The target and the starting design come first, with residues numbered sequentially along each chain.

Target, fimbrial protein from Enterobacteriaceae (possibly one domain of it): MAREKSFIINLQDCGTDVSTVDVTFSGTPDGVQSEMLSIESGMDAASGLAIAILDDAKILIPLNQASKDYSLHSGKVPLTFYAQLRPVNSDVQSGKVNASATFVLHYD

Starting antibody Fv, heavy-chain variable domain and then light-chain variable domain: VH: EVQLQQSGAELVKPGASVKLSCTASGFTITDYRMHWVKQRPEQGLEWIGRIIVRLGSIRYDPKFQGKATITADTSSNSAYLQVSSLTSEDTAVYYCARKEERGSHLRYWGQGTSVTVSS VL: DIQMTQTTSSLSASLGDRVTISCRASQDIIFFLNWYQQKPDGTVKLLIYYTSNLQSGVPSRFSGSGSGTDYSLTISNLEQEDVATYFCQQTKNLPNTFGGGTKLEIK

The predicted pose of the binder on its target:
Amino acid sequence: MAREKSFIINLQDCGTDVSTVDVTFSGTPDGVQSEMLSIESGMDAASGLAIAILDDAKILIPLNQASKDYSLHSGKVPLTFYAQLRPVNSDVQSGKVNASATFVLHYD
Amino acid sequence: EVQLQQSGAELVKPGASVKLSCTASGFTITDYRMHWVKQRPEQGLEWIGRIIVRLGSIRYDPKFQGKATITADTSSNSAYLQVSSLTSEDTAVYYCARKEERGSHLRYWGQGTSVTVSS
Amino acid sequence: DIQMTQTTSSLSASLGDRVTISCRASQDIIFFLNWYQQKPDGTVKLLIYYTSNLQSGVPSRFSGSGSGTDYSLTISNLEQEDVATYFCQQTKNLPNTFGGGTKLEIK
């Protein structure tokens, strides 16, 4: 069973000039599954795994590519995502899972 | 197959208005954004504006505010550009284009409509 | 508004050459940069999106790079069909402005 955690990027309506937003996640891609985020290597680090970043419908958002468009409205707009561990080879070793990504919001 | 078919060339008098059409096939415009781009003879591309059809959200480059009017008609699966108070500066080819489902790039372009304003 | 500058308006090169077309933004556009090809008959086609992503069906001799305010399109092994005008476009902000274009000709 894949492990996952949800996370939320909360937006507030920024004004009358914007109607939608999308998100692009950037980070170090896995060496084999380049759409997924690499786990930091190290003595205690897990191996054979990568992190898939998923939208609210659990559809993969490839690294360095835009998410679907989200509609904006007045008030708070929570954008829900999932970070899901996935095996990328047959030799999975447990350990620490540390990774980082940045995100860029693109309002339209 | 995604296609954008634009209306035919227009020869119009100064001071008049013209309404150009862009009819979509292979997709339903309700779910997409439609952009309009102007190109004067021997000139570059100028972004006019876009409509997010489902939301009815329209944005223009300020220099086209009041000159251009973007609309859409979901029953005919078409987007429209009206250019008013025509002058020689409005003589151009006008393109419609559709944004890709993800991202901000214009994947599909119409063939362009030539508008000539002559006295 | 973000201004896009293509300082080279016209470029002449030989078949098989490697050419680079530059595009500069008036502010950081954070990779929100697309490249389009307009053939002499007026047909417009997307080549590159988000700085370096090659659009499906575009030959691999086209590539894009850049960051911040400075971006470029590279055509390796120039072919006759590459005779066209090339436009960059930023999409970080509305209006989504285009560069002035670079017309490529074969000697």

The site on the target combines strand residues, including S19, T20, T24, V104, H106 and D108, with loop residues such as D17 and the stretch from N64 to D69. It offers three kinds of surface: acidic side chains (D17, D69, D108), small polar ones (S19, T20, T24), and a patch formed by V104 and H106.

The starting antibody meets the acids with basic residues. Heavy-chain R33 forms salt bridges with target D69 and D108 and a hydrogen bond to T20; heavy-chain R50 pairs with D108, and heavy-chain K99 with D69. Heavy-chain R59 reaches the backbone of D17, R102 pairs with target D55, and S57 hydrogen-bonds to S19. On the light chain, I30 and F32 pack against V104, F32 also covers H106, Y50 sits on T24, L94 lies against D108, and the backbone of T91 hydrogen-bonds to H106.

All structures here are models, and every verdict on binding comes from computed interface scores, not from an experiment. Each step changes the template, meaning the best design so far.

Step 1: heavy-chain R33I with light-chain Y50W

This pair of mutations leaves the modelled interface about where it was, so the template stays unchanged. Heavy-chain R33, in CDR-H1, holds target T20, D69 and D108; isoleucine has no charge and keeps only slight contact with the two acids. Light-chain W50, in CDR-L2, still packs on T24 and adds N64, with a hydrogen bond to that residue's backbone. Heavy-chain R50 also gains a hydrogen bond to the backbone of D108. These gains may offset the lost salt bridges, though the paired test cannot prove it.

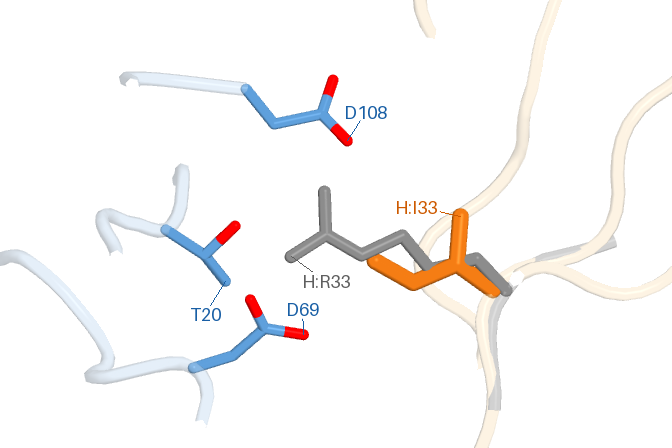
Heavy-chain R33I, with the old side chain gray, the new one orange, and target residues T20, D69 and D108 blue. Here and below, any dashes link polar atoms that lie close in one sampled model; only those that persist from model to model count as bonds in the text.

Step 2: heavy-chain K99R/G103N

The predicted effect is negative, and the template stands. In CDR-H3, K99 forms a salt bridge with target D69, while G103 lies lightly against A66. Arginine keeps the positive charge, so charge alone does not explain the decline. It is bulkier than lysine, and asparagine is bulkier than glycine; either could be hard to fit in this loop. The model does not place the new side chains reliably, so their contacts cannot be read.

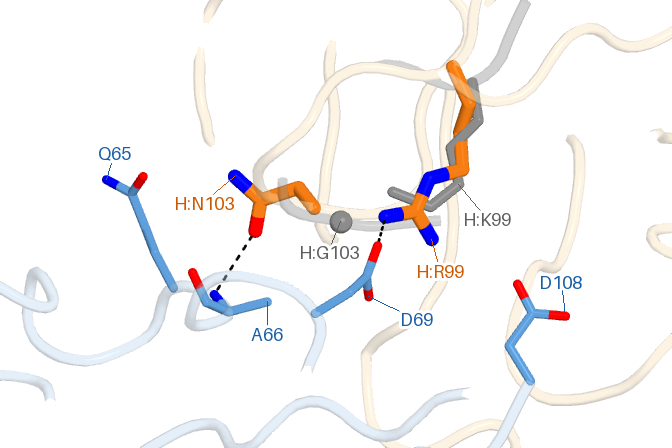
Heavy-chain K99R and G103N, with target residues Q65, A66, D69 and D108.

Step 3: heavy-chain S104D with light-chain F32Y

Predicted affinity decreases, and neither mutation is kept. Heavy-chain S104, in CDR-H3, only brushes target H106, whereas light-chain F32, in CDR-L1, packs on V104 and H106. Tyrosine remains aromatic but brings a polar hydroxyl to a largely nonpolar contact, which may suit V104 less well. Aspartate adds a negative charge to an acidic site. The new arrangement is not modelled with confidence, and the two effects cannot be separated.

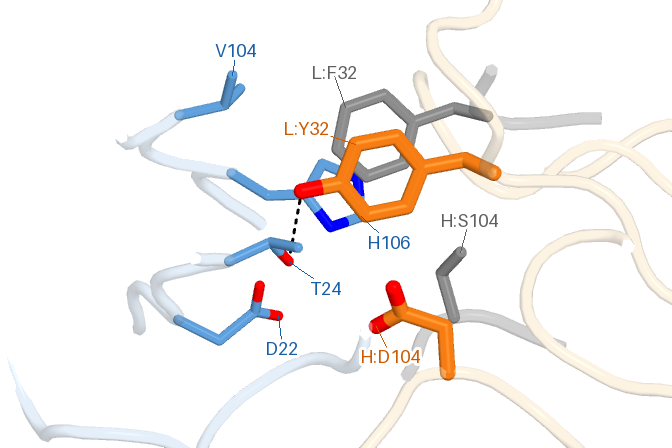
Light-chain F32Y and heavy-chain S104D, with target residues D22, T24, V104 and H106.

Step 4: heavy-chain R59N with light-chain K92L

The modelled interface deteriorates, so the template remains as it was. Heavy-chain R59, in CDR-H2, packs on target D17 and hydrogen-bonds to its backbone. Asparagine is shorter and uncharged, so losing the basic group beside an acid is a plausible cost. Light-chain K92, in CDR-L3, makes only light contact with H106, and its change to leucine could also matter. No trustworthy placement of the new residues is available to settle the question.

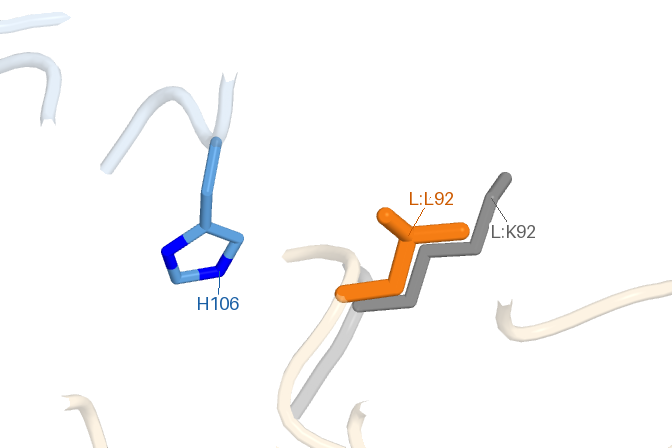
Light-chain K92L beside target residue H106.

Step 5: heavy-chain I52A with light-chain K92R

This version is predicted to bind more weakly, and the template is retained. Heavy-chain I52, in CDR-H2, grazes target S19 and T20; alanine offers much less nonpolar surface, which may contribute to the loss. Light-chain R92 keeps lysine's positive charge near H106 but is larger. With the altered interface poorly defined in the model, the share owed to each mutation stays open.

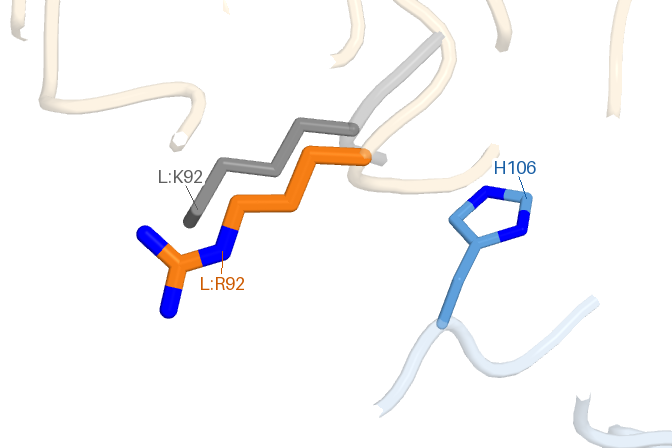
Light-chain K92R beside target residue H106.

Step 6: heavy-chain R33Q/S104Q

The predicted effect is negative, and both mutations are dropped. Glutamine at position 33 is polar but uncharged, so it cannot reproduce arginine's salt bridges with target D69 and D108. That probably hurts, but R33I in step 1 also gives up the charge without a clear overall loss, in different company. Here S104 becomes a larger residue near H106 as well, and the model leaves the new contacts uncertain.

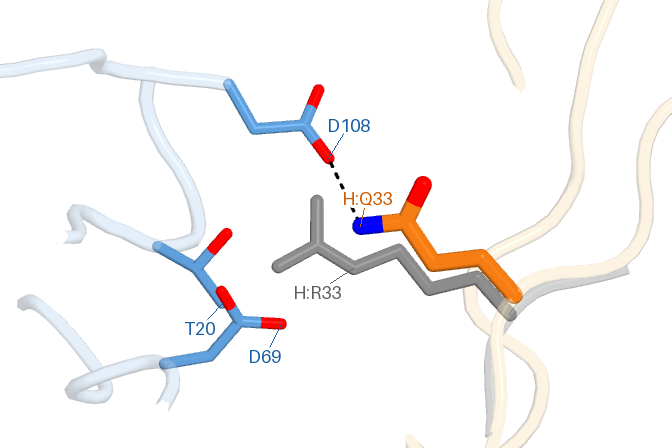
Heavy-chain R33Q, with target residues T20, D69 and D108.

Step 7: light-chain K92M/N96Y

The modelled interface improves, and both mutations enter the template. In CDR-L3, N96 has no steady target contact, while Y96 packs on target D108 and hydrogen-bonds to it. A larger side chain with a hydroxyl plausibly makes this new contact possible. M92 touches H106 as lightly as K92 does, although it removes a positive charge. The visible gain is at position 96, but the mutations are not tested apart.

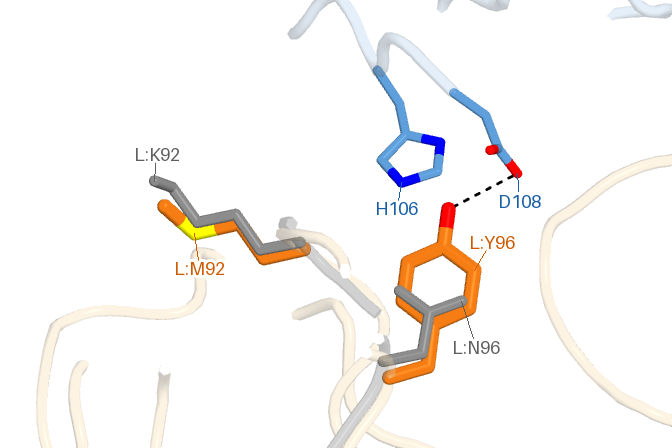
Light-chain N96Y and K92M, with target residues H106 and D108.

Step 8: heavy-chain L55T with light-chain Y49H

Predicted affinity falls, so the template from step 7 is kept. Heavy-chain L55, in CDR-H2, makes slight contact with target S19 and T20; the smaller, more polar threonine makes none that is steady. Light-chain Y49, a framework residue, likewise gives up its light touch on Q65 when it becomes histidine. Light-chain Y96 also stops packing on D108. These losses agree with the decline, but do not show which mutation drives it.

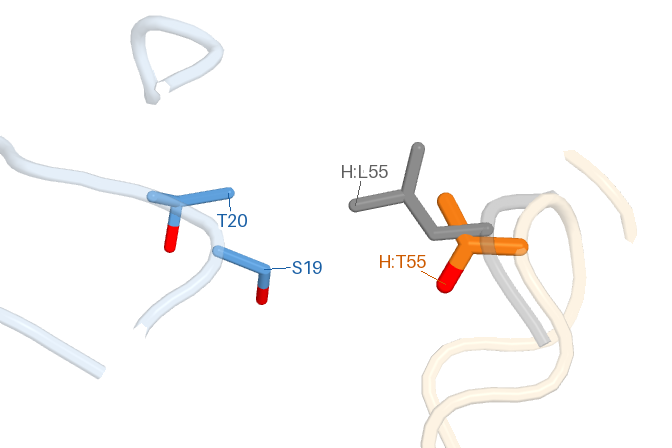
Heavy-chain L55T, with target residues S19 and T20.

Step 9: heavy-chain G103Y with light-chain Y49H

The modelled interface deteriorates sharply, and the template does not change. Heavy-chain G103 lies lightly against target A66 and S67. Replacing glycine with tyrosine adds a great deal of bulk, which may not fit here. Light-chain Y49H is present again, so it may share the blame. The model cannot place either new side chain dependably.

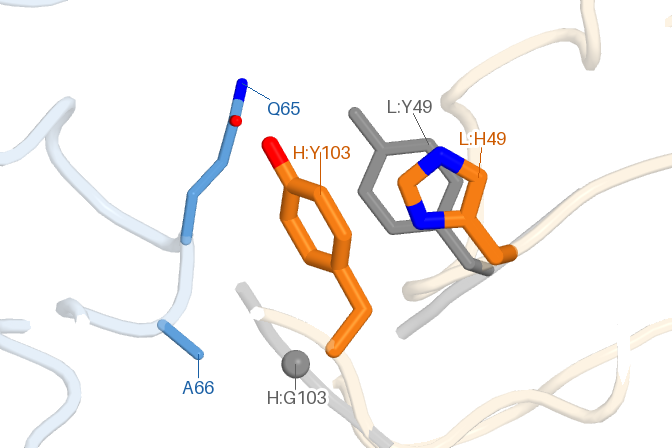
Heavy-chain G103Y and light-chain Y49H, with target residues Q65 and A66.

Step 10: heavy-chain I52S with light-chain Y96V

This combination is predicted to bind far more weakly, and it is set aside. Light-chain Y96 packs on target D108 and hydrogen-bonds to it; valine is smaller and its side chain cannot form that hydrogen bond. Heavy-chain S52 also replaces a nonpolar side chain near S19 and T20 with a small polar one. Both changes could contribute, but the new contacts are not resolved well enough to divide the loss.

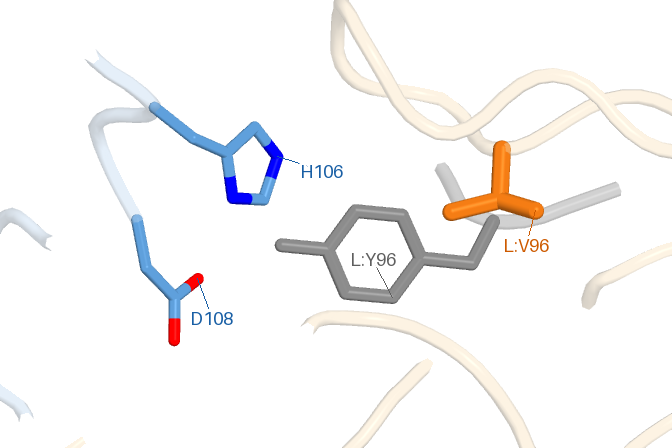
Light-chain Y96V, with target residues H106 and D108.

Step 11: heavy-chain R33K/V53A

The predicted effect is positive, and both mutations join the template. K33 preserves the whole set of contacts made by R33: the hydrogen bond to target T20, packing on T20 and D108, and salt bridges with D69 and D108. Retaining the positive charge plausibly lets lysine do the same job. V53, in CDR-H2, has no steady target contact, nor does A53. Some contacts elsewhere are lost, including light-chain I30 on V104 and the Y96 hydrogen bond to D108, so the contacts do not explain the improvement.

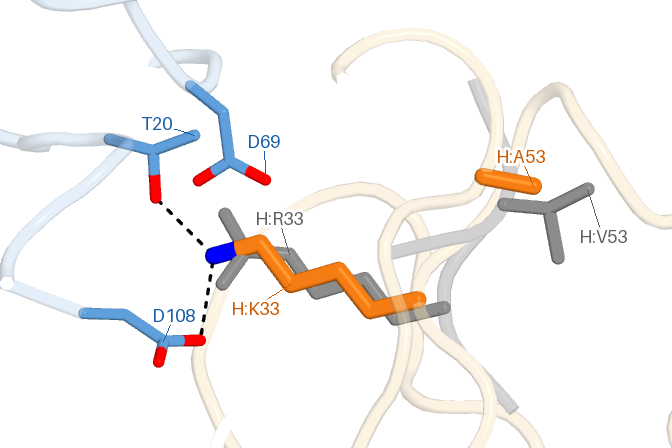
Heavy-chain R33K and V53A, with target residues T20, D69 and D108.

Step 12: light-chain F32Q/Y96N

Predicted affinity drops heavily, leaving the template in place. F32 packs on target V104 and H106, but Q32 keeps only H106. Swapping an aromatic side chain for a polar one is a likely reason for losing V104. At position 96, tyrosine's light contacts with H106, Y107 and D108 give way to no steady contact. Heavy-chain R102 shifts too, gaining packing on K68 and losing a hydrogen bond to the backbone of L60.

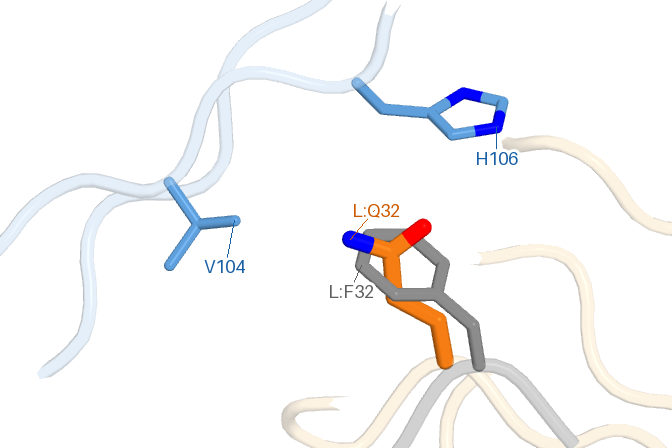
Light-chain F32Q, with target residues V104 and H106.

Step 13: heavy-chain K33A/L106R

The modelled interface becomes much worse, so neither mutation is adopted. Alanine removes the charge and most of the side chain that lets K33 engage target T20, D69 and D108, which plausibly weakens the site. Heavy-chain L106, in CDR-H3, has no steady target contact, yet its change to a large charged residue could still disturb the loop. The uncertain model does not distinguish these possibilities.

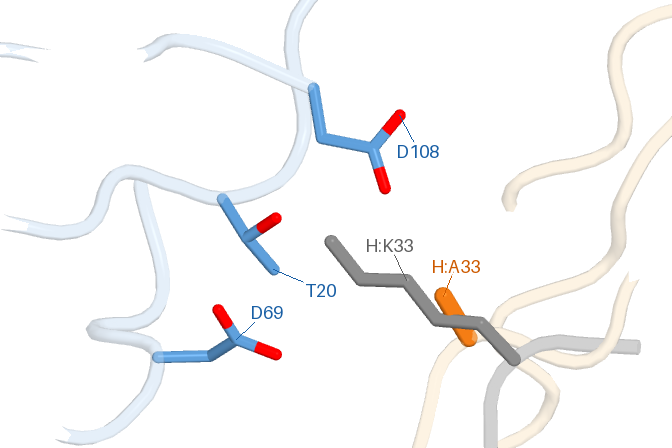
Heavy-chain K33A, with target residues T20, D69 and D108.

Step 14: light-chain L94F/Y96L

There is no clear predicted change, and the template is kept. F94 packs on target D108 where L94 touches it only lightly, perhaps because phenylalanine is larger. L96, by contrast, loses Y96's light contacts. Heavy-chain R59 gains a salt bridge with D108, while K33 no longer packs there. Gains and losses may roughly cancel.

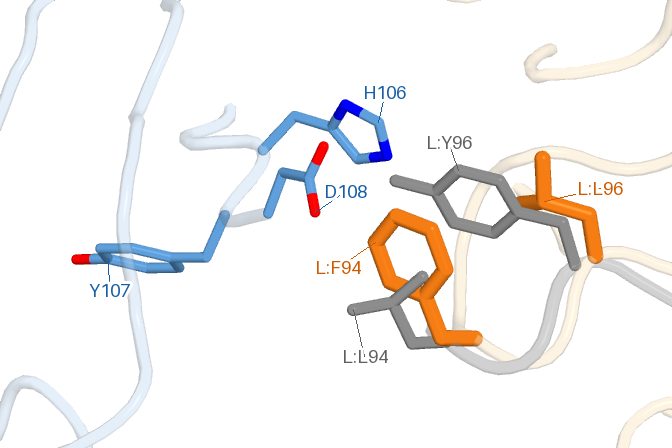
Light-chain L94F and Y96L, with target residues H106, Y107 and D108.

Step 15: heavy-chain S57D/G103L

This pair is predicted to bind much more weakly, and the template survives intact. S57, in CDR-H2, hydrogen-bonds to target S19. Aspartate introduces a negative charge to a site already rich in acids, a plausible source of repulsion. Leucine at position 103 also puts bulk where glycine rests lightly near A66. The new side chains have no reliable modelled position, so the causes remain entangled.

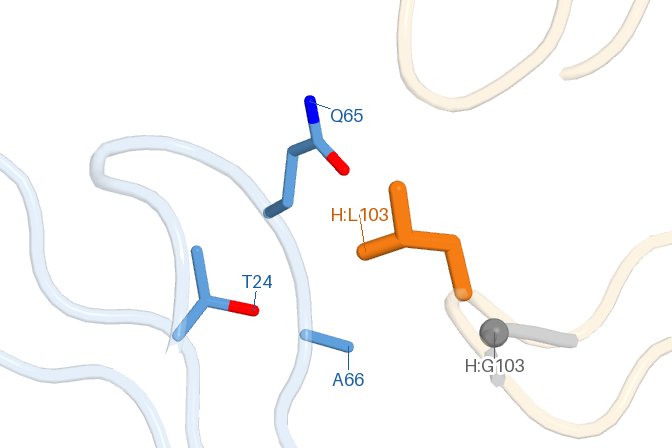
Heavy-chain G103L, with target residues T24, Q65 and A66.

Step 16: heavy-chain E100D/S104A

The modelled interface improves, and both CDR-H3 mutations are carried forward. Neither E100 nor D100 has a steady target contact, and A104 touches target H106 as lightly as S104 does. The visible change is at heavy-chain R102, which now packs on A66 and hydrogen-bonds to its backbone but loses its salt bridge with D55. The loop may settle differently with these smaller side chains, though the contacts do not show which mutation matters.

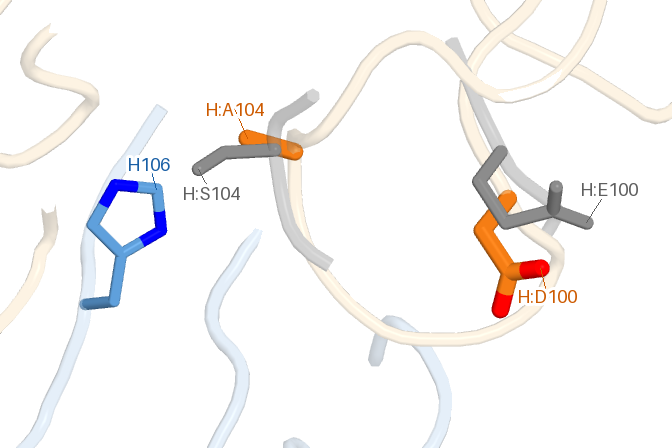
Heavy-chain S104A and E100D, with target residue H106.

Step 17: heavy-chain K99N with light-chain Q55H

Predicted affinity is essentially unchanged, so the template stays as it is. N99 lacks lysine's charge and only grazes target D69, losing the salt bridge. Light-chain position 55, in CDR-L2, has no steady target contact before or after. Y96 gains a hydrogen bond to D108, while R102 loses its hydrogen bond to the backbone of A66. The new bond may partly compensate for the lost charge pair.

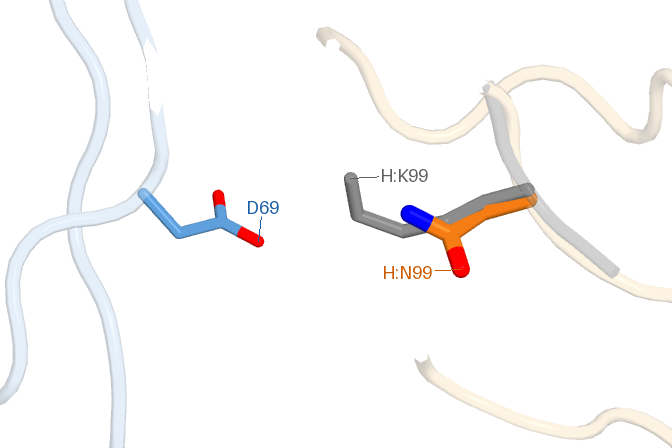
Heavy-chain K99N beside target residue D69.

The best design overall is the template after step 16. It carries heavy-chain R33K/V53A/E100D/S104A and light-chain K92M/N96Y, and its modelled interface is far better than the starting one, with moderate confidence in the predicted contacts.

Final antibody Fv, heavy-chain variable domain and then light-chain variable domain: VH: EVQLQQSGAELVKPGASVKLSCTASGFTITDYKMHWVKQRPEQGLEWIGRIIARLGSIRYDPKFQGKATITADTSSNSAYLQVSSLTSEDTAVYYCARKDERGAHLRYWGQGTSVTVSS VL: DIQMTQTTSSLSASLGDRVTISCRASQDIIFFLNWYQQKPDGTVKLLIYYTSNLQSGVPSRFSGSGSGTDYSLTISNLEQEDVATYFCQQTMNLPYTFGGGTKLEIK

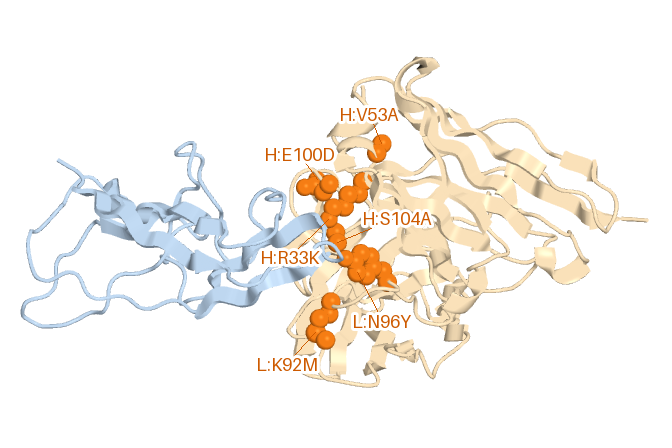
The whole final complex, with the target pale blue, the antibody pale orange, and side chains that differ from the start shown as orange spheres.

What this target wants from a binder

The predictions favor basic side chains facing the target's acids. Heavy-chain K33 and R50 meet D108, and K33 and K99 meet D69. Lysine serves well at 33; glutamine and alanine accompany losses there, but isoleucine holds level alongside light-chain Y50W, so the charge is helpful rather than proven essential. At 99, lysine is a sound choice, although asparagine also holds level in its pairing.

For V104 and H106, the predictions favor phenylalanine at light-chain 32: both tyrosine and glutamine appear in weaker designs, always with a second mutation. Tyrosine at light-chain 96 is a good choice near D108, but leucine is tolerated when F94 accompanies it. Methionine at 92 belongs to an improved pair; its separate value is unknown.

In the heavy chain, small residues look safest at 103 and 104. Every replacement of G103 accompanies a decline, as do aspartate and glutamine at 104, while alanine at 104 belongs to an improved pair. Keeping S57 near S19, R59 near D17, and nonpolar I52 near S19 and T20 is also favored. Avoid adding negative charge near the target's acids or bulk at 103, and treat each lesson as provisional, because every step changes two residues at once.